# A minibinder against the helical surface of FliJ

The binder covers a surface formed by two helical stretches of the flagellar protein FliJ from Eubacteriales, where tyrosine, leucine and methionine side chains lie among polar and charged neighbours.

Target sequence: MAKFRYRMQNILDIKEKMENQAKTAYGMANAKLAAEQQKLQDILIRRAGYESKARELVSGSINVLEIRECRKAIDVLKSKQRSQMMNVHAAERDVELARKQLNEAMVERKTHEKLKEKAFEEFKQELLHEESKEIDELVSYTYHDNGQRS

Starting 64-residue minibinder: MTEAERYLEASLDRVRRYLENGEPEKASKFNQSVLSKFRKAGNSKAQAALFAMDVLVLLAKLDQ

Predicted structure:
Amino acid sequence: MAKFRYRMQNILDIKEKMENQAKTAYGMANAKLAAEQQKLQDILIRRAGYESKARELVSGSINVLEIRECRKAIDVLKSKQRSQMMNVHAAERDVELARKQLNEAMVERKTHEKLKEKAFEEFKQELLHEESKEIDELVSYTYHDNGQRS
Amino acid sequence: MTEAERYLEASLDRVRRYLENGEPEKASKFNQSVLSKFRKAGNSKAQAALFAMDVLVLLAKLDQ
Repeated sequence: MAKFRYRMQNILDIKEKMENQAKTAYGMANAKLAAEQQKLQDILIRRAGYESKARELVSGSINVLEIRECRKAIDVLKSKQRSQMMNVHAAERDVELARKQLNEAMVERKTHEKLKEKAFEEFKQELLHEESKEIDELVSYTYHDNGQRS
Repeated sequence: MTEAERYLEASLDRVRRYLENGEPEKASKFNQSVLSKFRKAGNSKAQAALFAMDVLVLLAKLDQ
């Protein structure tokens, strides 16, 4: 059987590699976003703890130094929270970009796969055409021999 | 089986049904909403499953 050889196979292989790299990048961006969200959650939990402590300190025996230190901790965590919210937003944008890039790589890979499928169909049609010509030549030769029968 | 695991399985089943019904845009929107919920909850295993499903949904959208 004649062997099909796709002349653009190197390009298709490159597109498949690029798609796999885009899948990895999308997965890494999702993992980064999850990590940044966890950091934000940790900050919120710490802040809530100090806010609860501050309420306890003002409802019992008042210690001005402990209240002051608790307020300092809350203010630090508020600042960290603002910074971490920006990190989460940046990670969200990176996830959306990585998803778009994956979709583009999928389209490119699919396009080149369809070109290979078309090339294979053209190869099959040419093979069938060559077989038909060989059969037609054989039939024509056989018909001349039979027609000379006296 | 935990409540989160039941919700994940039901969610993945719904996504598959949207894809079987030729509704990949609905599948994409629903899968992303569920992924967002599990990301906020910190459930890494569910996130990995929904990420894999999103890739399948993107592939199905190309077949439209």

All structures and binding effects here come from computation rather than measurement. Each candidate makes one change to the parent, meaning the best binder so far, and is compared with it.

## The interface along binder helices 2 and 3

Problem: Could you tell me whether Leu58Ile improves this binder's affinity for the target?

Solution: No, predicted affinity drops. In the parent, Leu58 on helix 3 rests against target Arg99, Leu102 and Met106. Isoleucine branches closer to the backbone, which may spoil that fit, but the candidate cannot be reliably placed on the target.

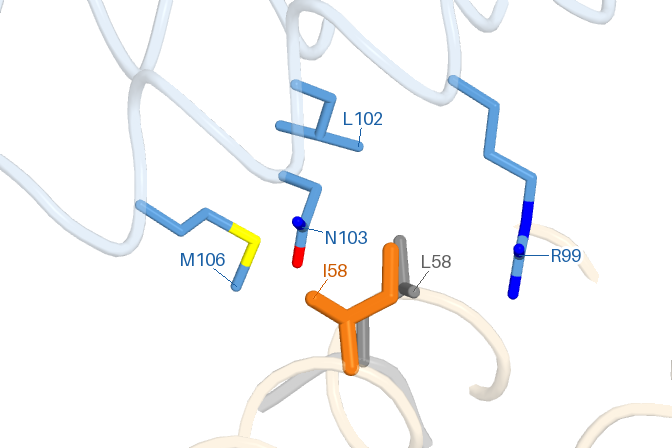
Leu58Ile, with the old side chain gray, the new one orange, and target Arg99, Leu102, Asn103 and Met106 blue. Throughout, dashed lines are the polar contacts of just the one model drawn; the discussion ignores those that don't recur across predictions.

Problem: How does Arg39Tyr look for binding?

Solution: Poor; modelled binding deteriorates. Arg39 on binder helix 2 hydrogen-bonds to target Asn30 and lies along Leu33, Ala34 and Gln37. The candidate's placement is uncertain, but a rigid ring probably cannot copy arginine's flexible stem and polar tip.

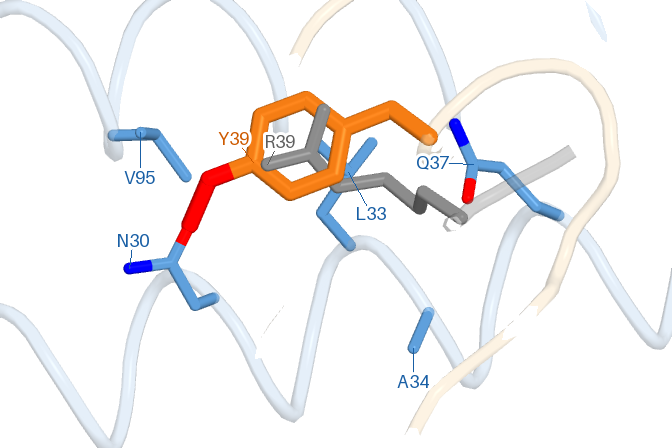
Arg39Tyr beside target Asn30, Leu33, Ala34 and Gln37.

Problem: If Leu59Asp were made, would binding suffer?

Solution: No, it is predicted to improve greatly. This helix 3 position trades contact with target Met106 for salt bridges to Arg109 and Lys110, and binder Leu62 gains contact with that lysine. A negative charge appears to suit this basic patch. The candidate becomes the parent.

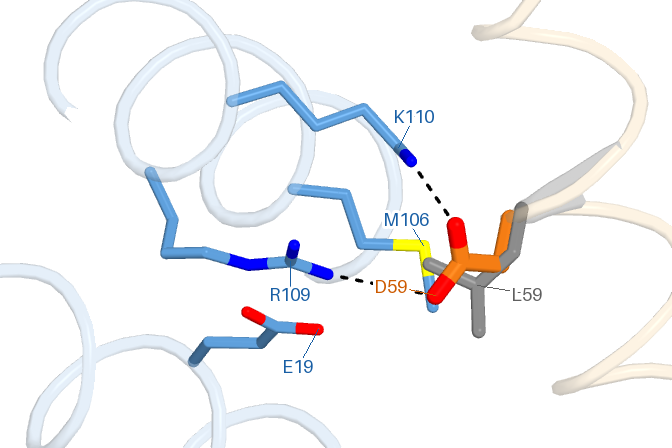
Leu59Asp among target Glu19, Met106, Arg109 and Lys110.

Problem: Say whether Leu58Ala raises binding.

Solution: It doesn't; it sharply lowers predicted binding. No dependable bound arrangement emerges. Alanine's methyl group is probably too small to replace leucine against target Arg99, Leu102 and Met106.

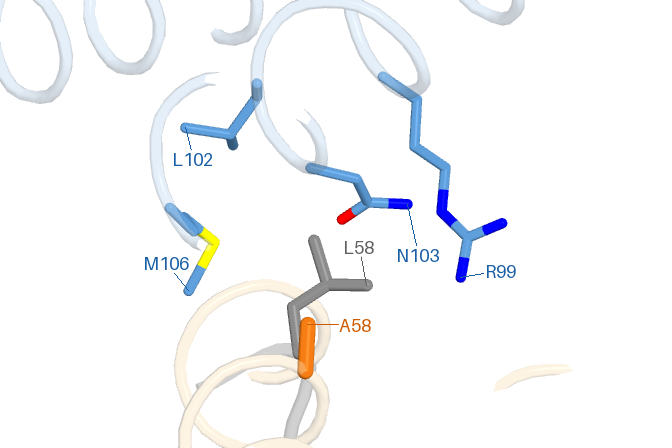
Leu58Ala facing target Arg99, Leu102 and Met106.

Problem: Is Ser36Lys something I'd regret ordering, binding-wise?

Solution: No, it improves computed binding. Neither residue at this helix 2 position touches the target consistently, so the effect may be indirect: binder Lys40 now meets target Gln37, and binder Val55 meets target Tyr26. The change is carried forward.

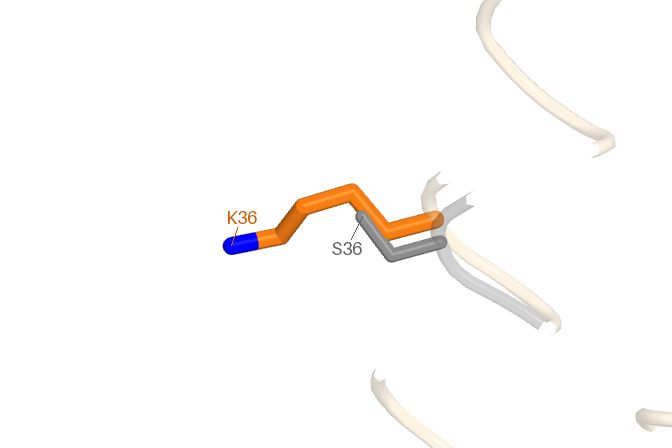
Ser36Lys, with no target residue near enough to draw.

Problem: I'd be obliged to know whether Lys40Phe improves affinity.

Solution: No, predicted affinity drops steeply. The parent's Lys40, on helix 2, leans on target Gln37, whereas the candidate has no trustworthy placement. A bulky nonpolar ring may be ill suited to that polar neighbour.

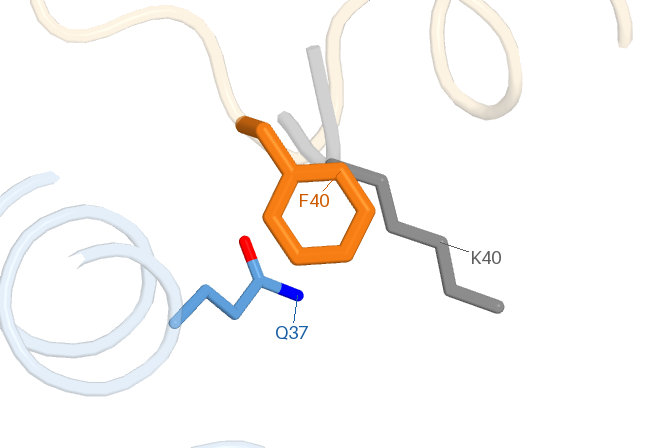
Lys40Phe next to target Gln37.

## The hydrophobic positions of binder helix 3

Problem: How does Phe51Tyr look for binding?

Solution: Poor; binding is expected to weaken. The parent's Phe51 touches target Tyr26, Gly27 and Asn30, while tyrosine keeps only Asn30. Binder Arg39 also loses target Ala34 and Gln37, and binder Lys40 loses that glutamine. The added hydroxyl may displace the ring and disturb helix 2.

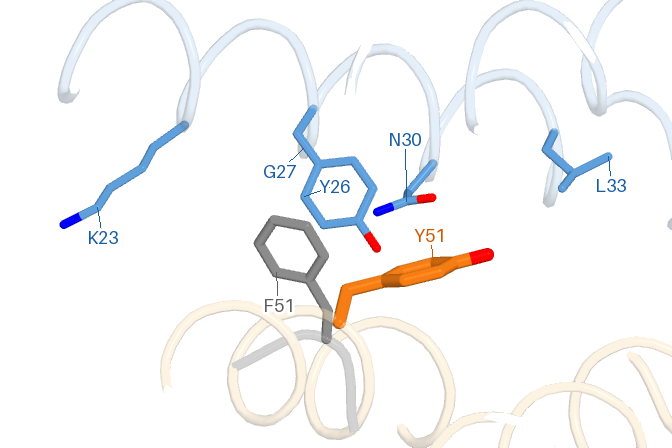
Phe51Tyr near target Lys23, Tyr26, Gly27 and Asn30.

Problem: Would binding suffer if Leu58Lys were made?

Solution: Yes, predicted binding would suffer badly. Leucine's seat on target Arg99, Leu102 and Met106 gives way to an uncertain arrangement. Lysine probably brings an unwelcome positive charge to a greasy patch beside an arginine.

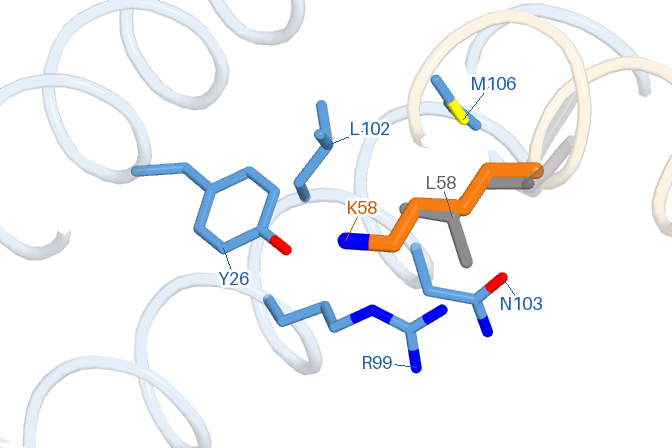
Leu58Lys laid onto the parent's pose, with target Tyr26, Arg99, Leu102 and Met106.

Problem: Say whether Leu62Val raises binding.

Solution: It does, according to the prediction. Valine touches target Met106, Val107 and Lys110 just as leucine does, while binder Asp59 loses its salt bridge to target Lys110. These contacts do not explain the gain. The candidate is the new parent.

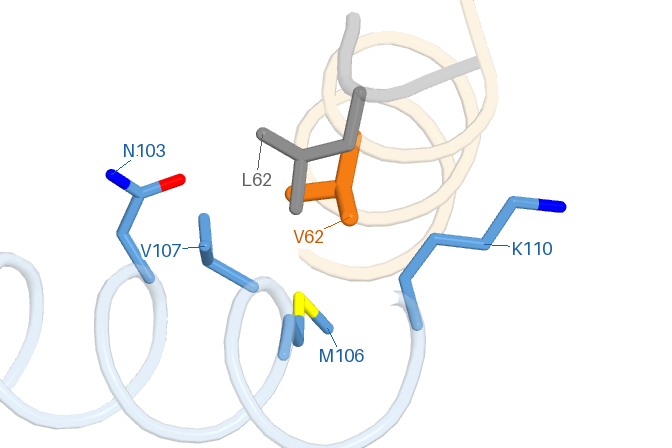
Leu62Val against target Met106, Val107 and Lys110.

Problem: Would I regret ordering Phe51Met?

Solution: Probably; modelled binding gets worse. Methionine retains target Tyr26 and Asn30 but misses Gly27, although binder Asp54 gains packing against target Tyr26. A flat ring may better cover the backbone that glycine leaves exposed.

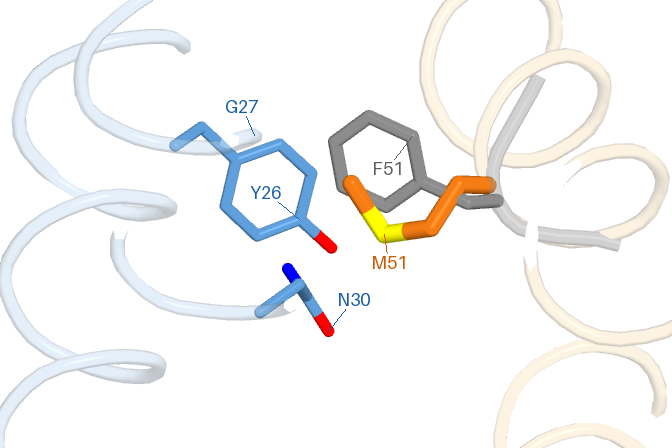
Phe51Met beside target Tyr26, Gly27 and Asn30.

## Binder helix 1 and the centre of the interface

Problem: Could you tell me whether Arg6Lys improves affinity?

Solution: No, predicted affinity is about steady. The change preserves a positive charge on helix 1, where neither side chain makes lasting contact with the target. The parent stays.

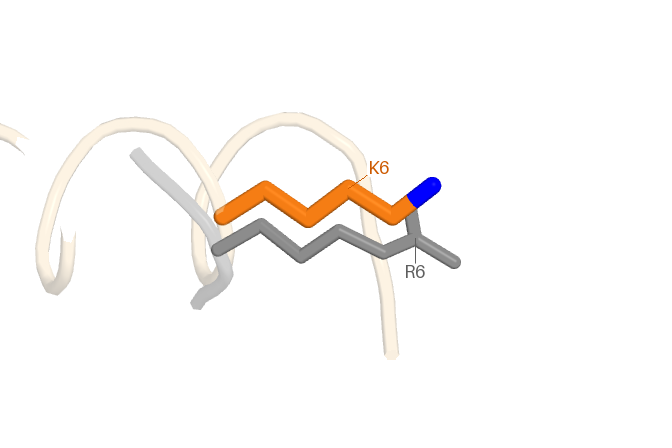
Arg6Lys, with no target residue close enough to show.

Problem: How does Leu58Gln look for binding?

Solution: Very poor; computed binding deteriorates greatly. Glutamine still reaches target Arg99 and Met106 but loses Leu102, suggesting that a polar amide cannot stand in for leucine's hydrocarbon tip.

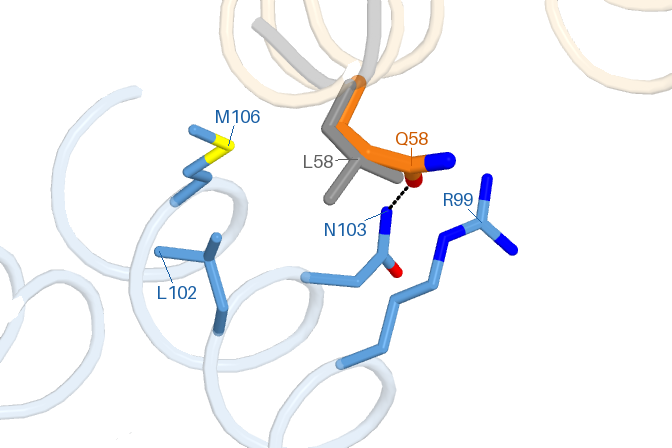
Leu58Gln facing target Arg99, Leu102 and Met106.

Problem: If Asp54Gln were made, would binding suffer?

Solution: Yes, a severe loss is predicted. Asp54 on binder helix 3 forms a hydrogen bond with target Tyr26 and a salt bridge with target Arg99. Glutamine is longer and neutral, which may be why the candidate finds no convincing placement.

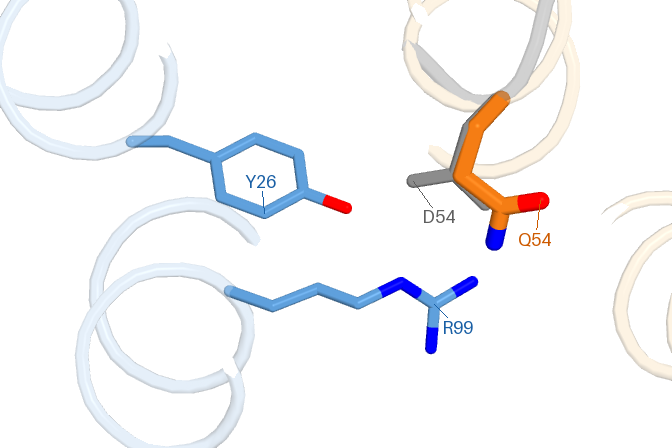
Asp54Gln laid onto the parent's pose, with target Tyr26 and Arg99.

Problem: Say whether Glu3Ala raises binding.

Solution: It doesn't; modelled binding is essentially flat. Neither glutamate nor alanine steadily engages the target from this spot on helix 1, and the change is not kept.

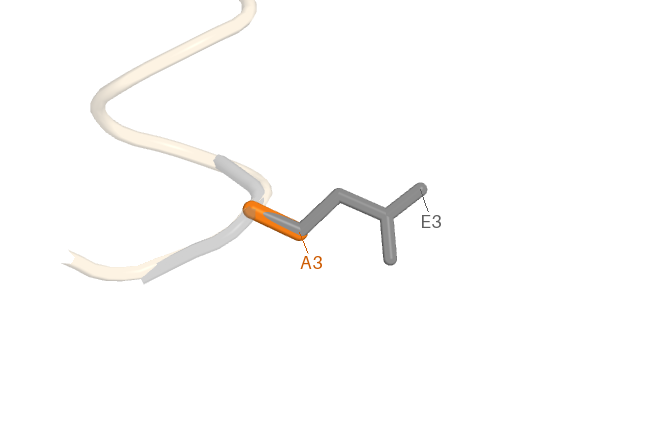
Glu3Ala, with no target residue within drawing range.

## The surface around target Tyr26

Problem: Is Asp54Glu something I'd regret ordering?

Solution: Probably; predicted binding gets much worse. Glutamate keeps the salt bridge to target Arg99 but touches target Tyr26 without the hydrogen bond, and binder Val55 loses contact with that tyrosine. Charge alone seems insufficient, as the extra carbon probably misplaces the carboxylate.

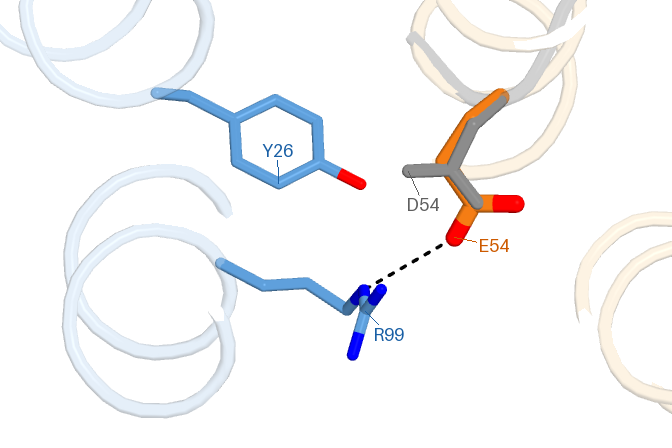
Asp54Glu with target Tyr26 and Arg99.

Problem: I'd be grateful to know whether Phe51Lys improves affinity.

Solution: No, computed affinity plunges. Lysine keeps target Asn30 but gives up Tyr26 and Gly27, and binder Arg39 loses target Ala34. A slender, charged chain seems a poor replacement for the broad nonpolar ring.

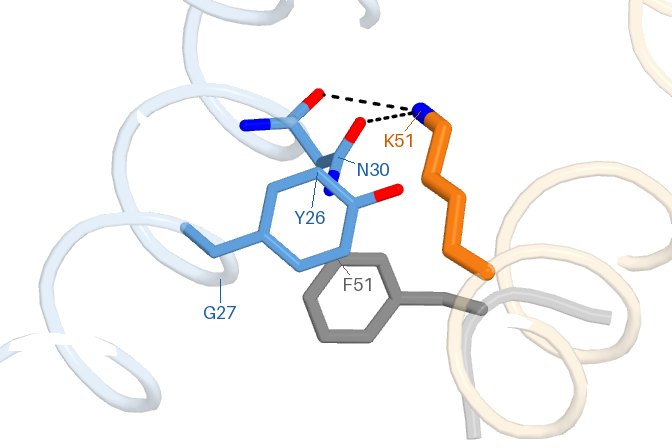
Phe51Lys near target Tyr26, Gly27 and Asn30.

Problem: How does Phe51Tyr look now that the parent carries Val62?

Solution: Poor again; predicted binding declines. This time tyrosine holds target Tyr26 as well as Asn30, but it still misses Gly27, and binder Arg39 loses target Ala34. The hydroxyl apparently disrupts the ring's fit in either parent.

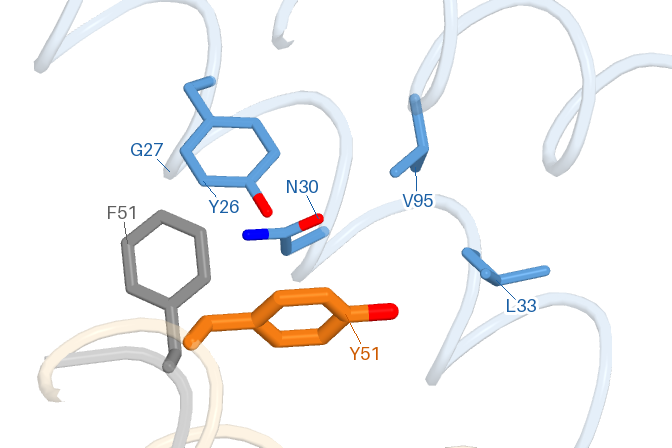
Phe51Tyr among target Tyr26, Gly27, Asn30 and Leu33.

Problem: Would binding suffer with Asp54Met?

Solution: Yes, it is expected to suffer heavily. The candidate has no reliable bound structure, plausibly because methionine cannot reproduce aspartate's salt bridge to target Arg99 or its hydrogen bond to target Tyr26.

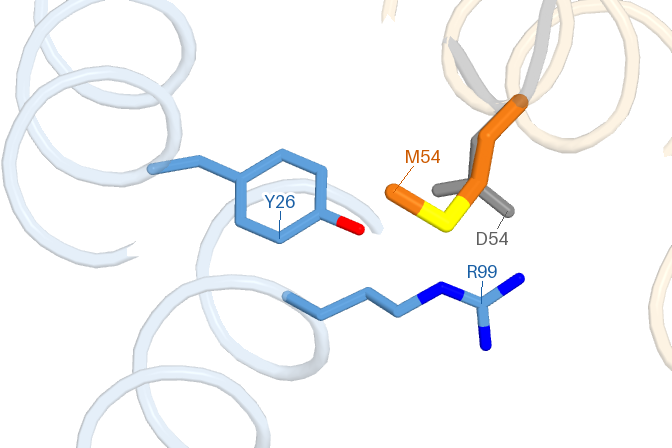
Asp54Met laid onto the parent's pose, with target Tyr26 and Arg99.

## The whole interface

The best design carries Ser36Lys/Leu59Asp/Leu62Val. It is predicted to bind far better than the starting design, and its interface is modelled with confidence.

Its sequence: MTEAERYLEASLDRVRRYLENGEPEKASKFNQSVLKKFRKAGNSKAQAALFAMDVLVLDAKVDQ

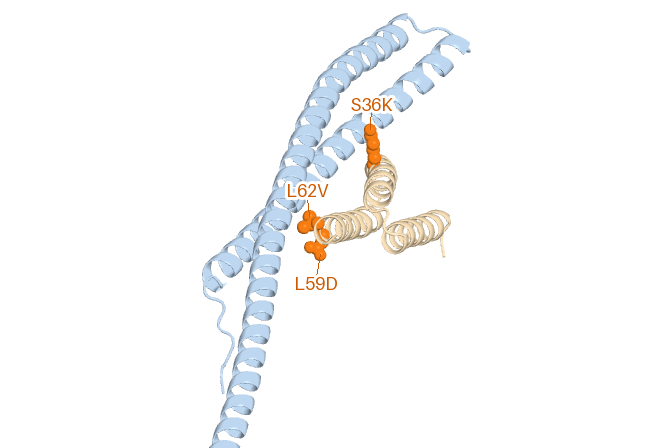
The final complex, with the target pale blue, the binder pale orange and the Ser36Lys/Leu59Asp/Leu62Val side chains as orange spheres.

The predictions favor a closely fitted core on binder helix 3. Position 54 needs aspartate's short acidic side chain to link target Tyr26 and Arg99. Position 58 prefers leucine against target Arg99, Leu102 and Met106. Position 51 prefers phenylalanine, the only residue tried there that touches target Gly27.

Farther along that helix, the predictions favor acids facing the target's basic patch. Binder Asp59 pairs with target Arg109, despite the like charge of target Glu19 nearby, and binder Asp63, never varied, pairs with target Lys110. Valine is preferred to leucine at binder position 62. On binder helix 2, Arg39 and Lys40 fare better than the aromatic replacements tried, and Lys36 seems to help indirectly. The changes tried on helix 1 matter little.

For predicted binding, the binder changes most worth avoiding are a longer or neutral side chain at 54, a tiny, polar or positive one at 58, lysine at 51 and phenylalanine at 40.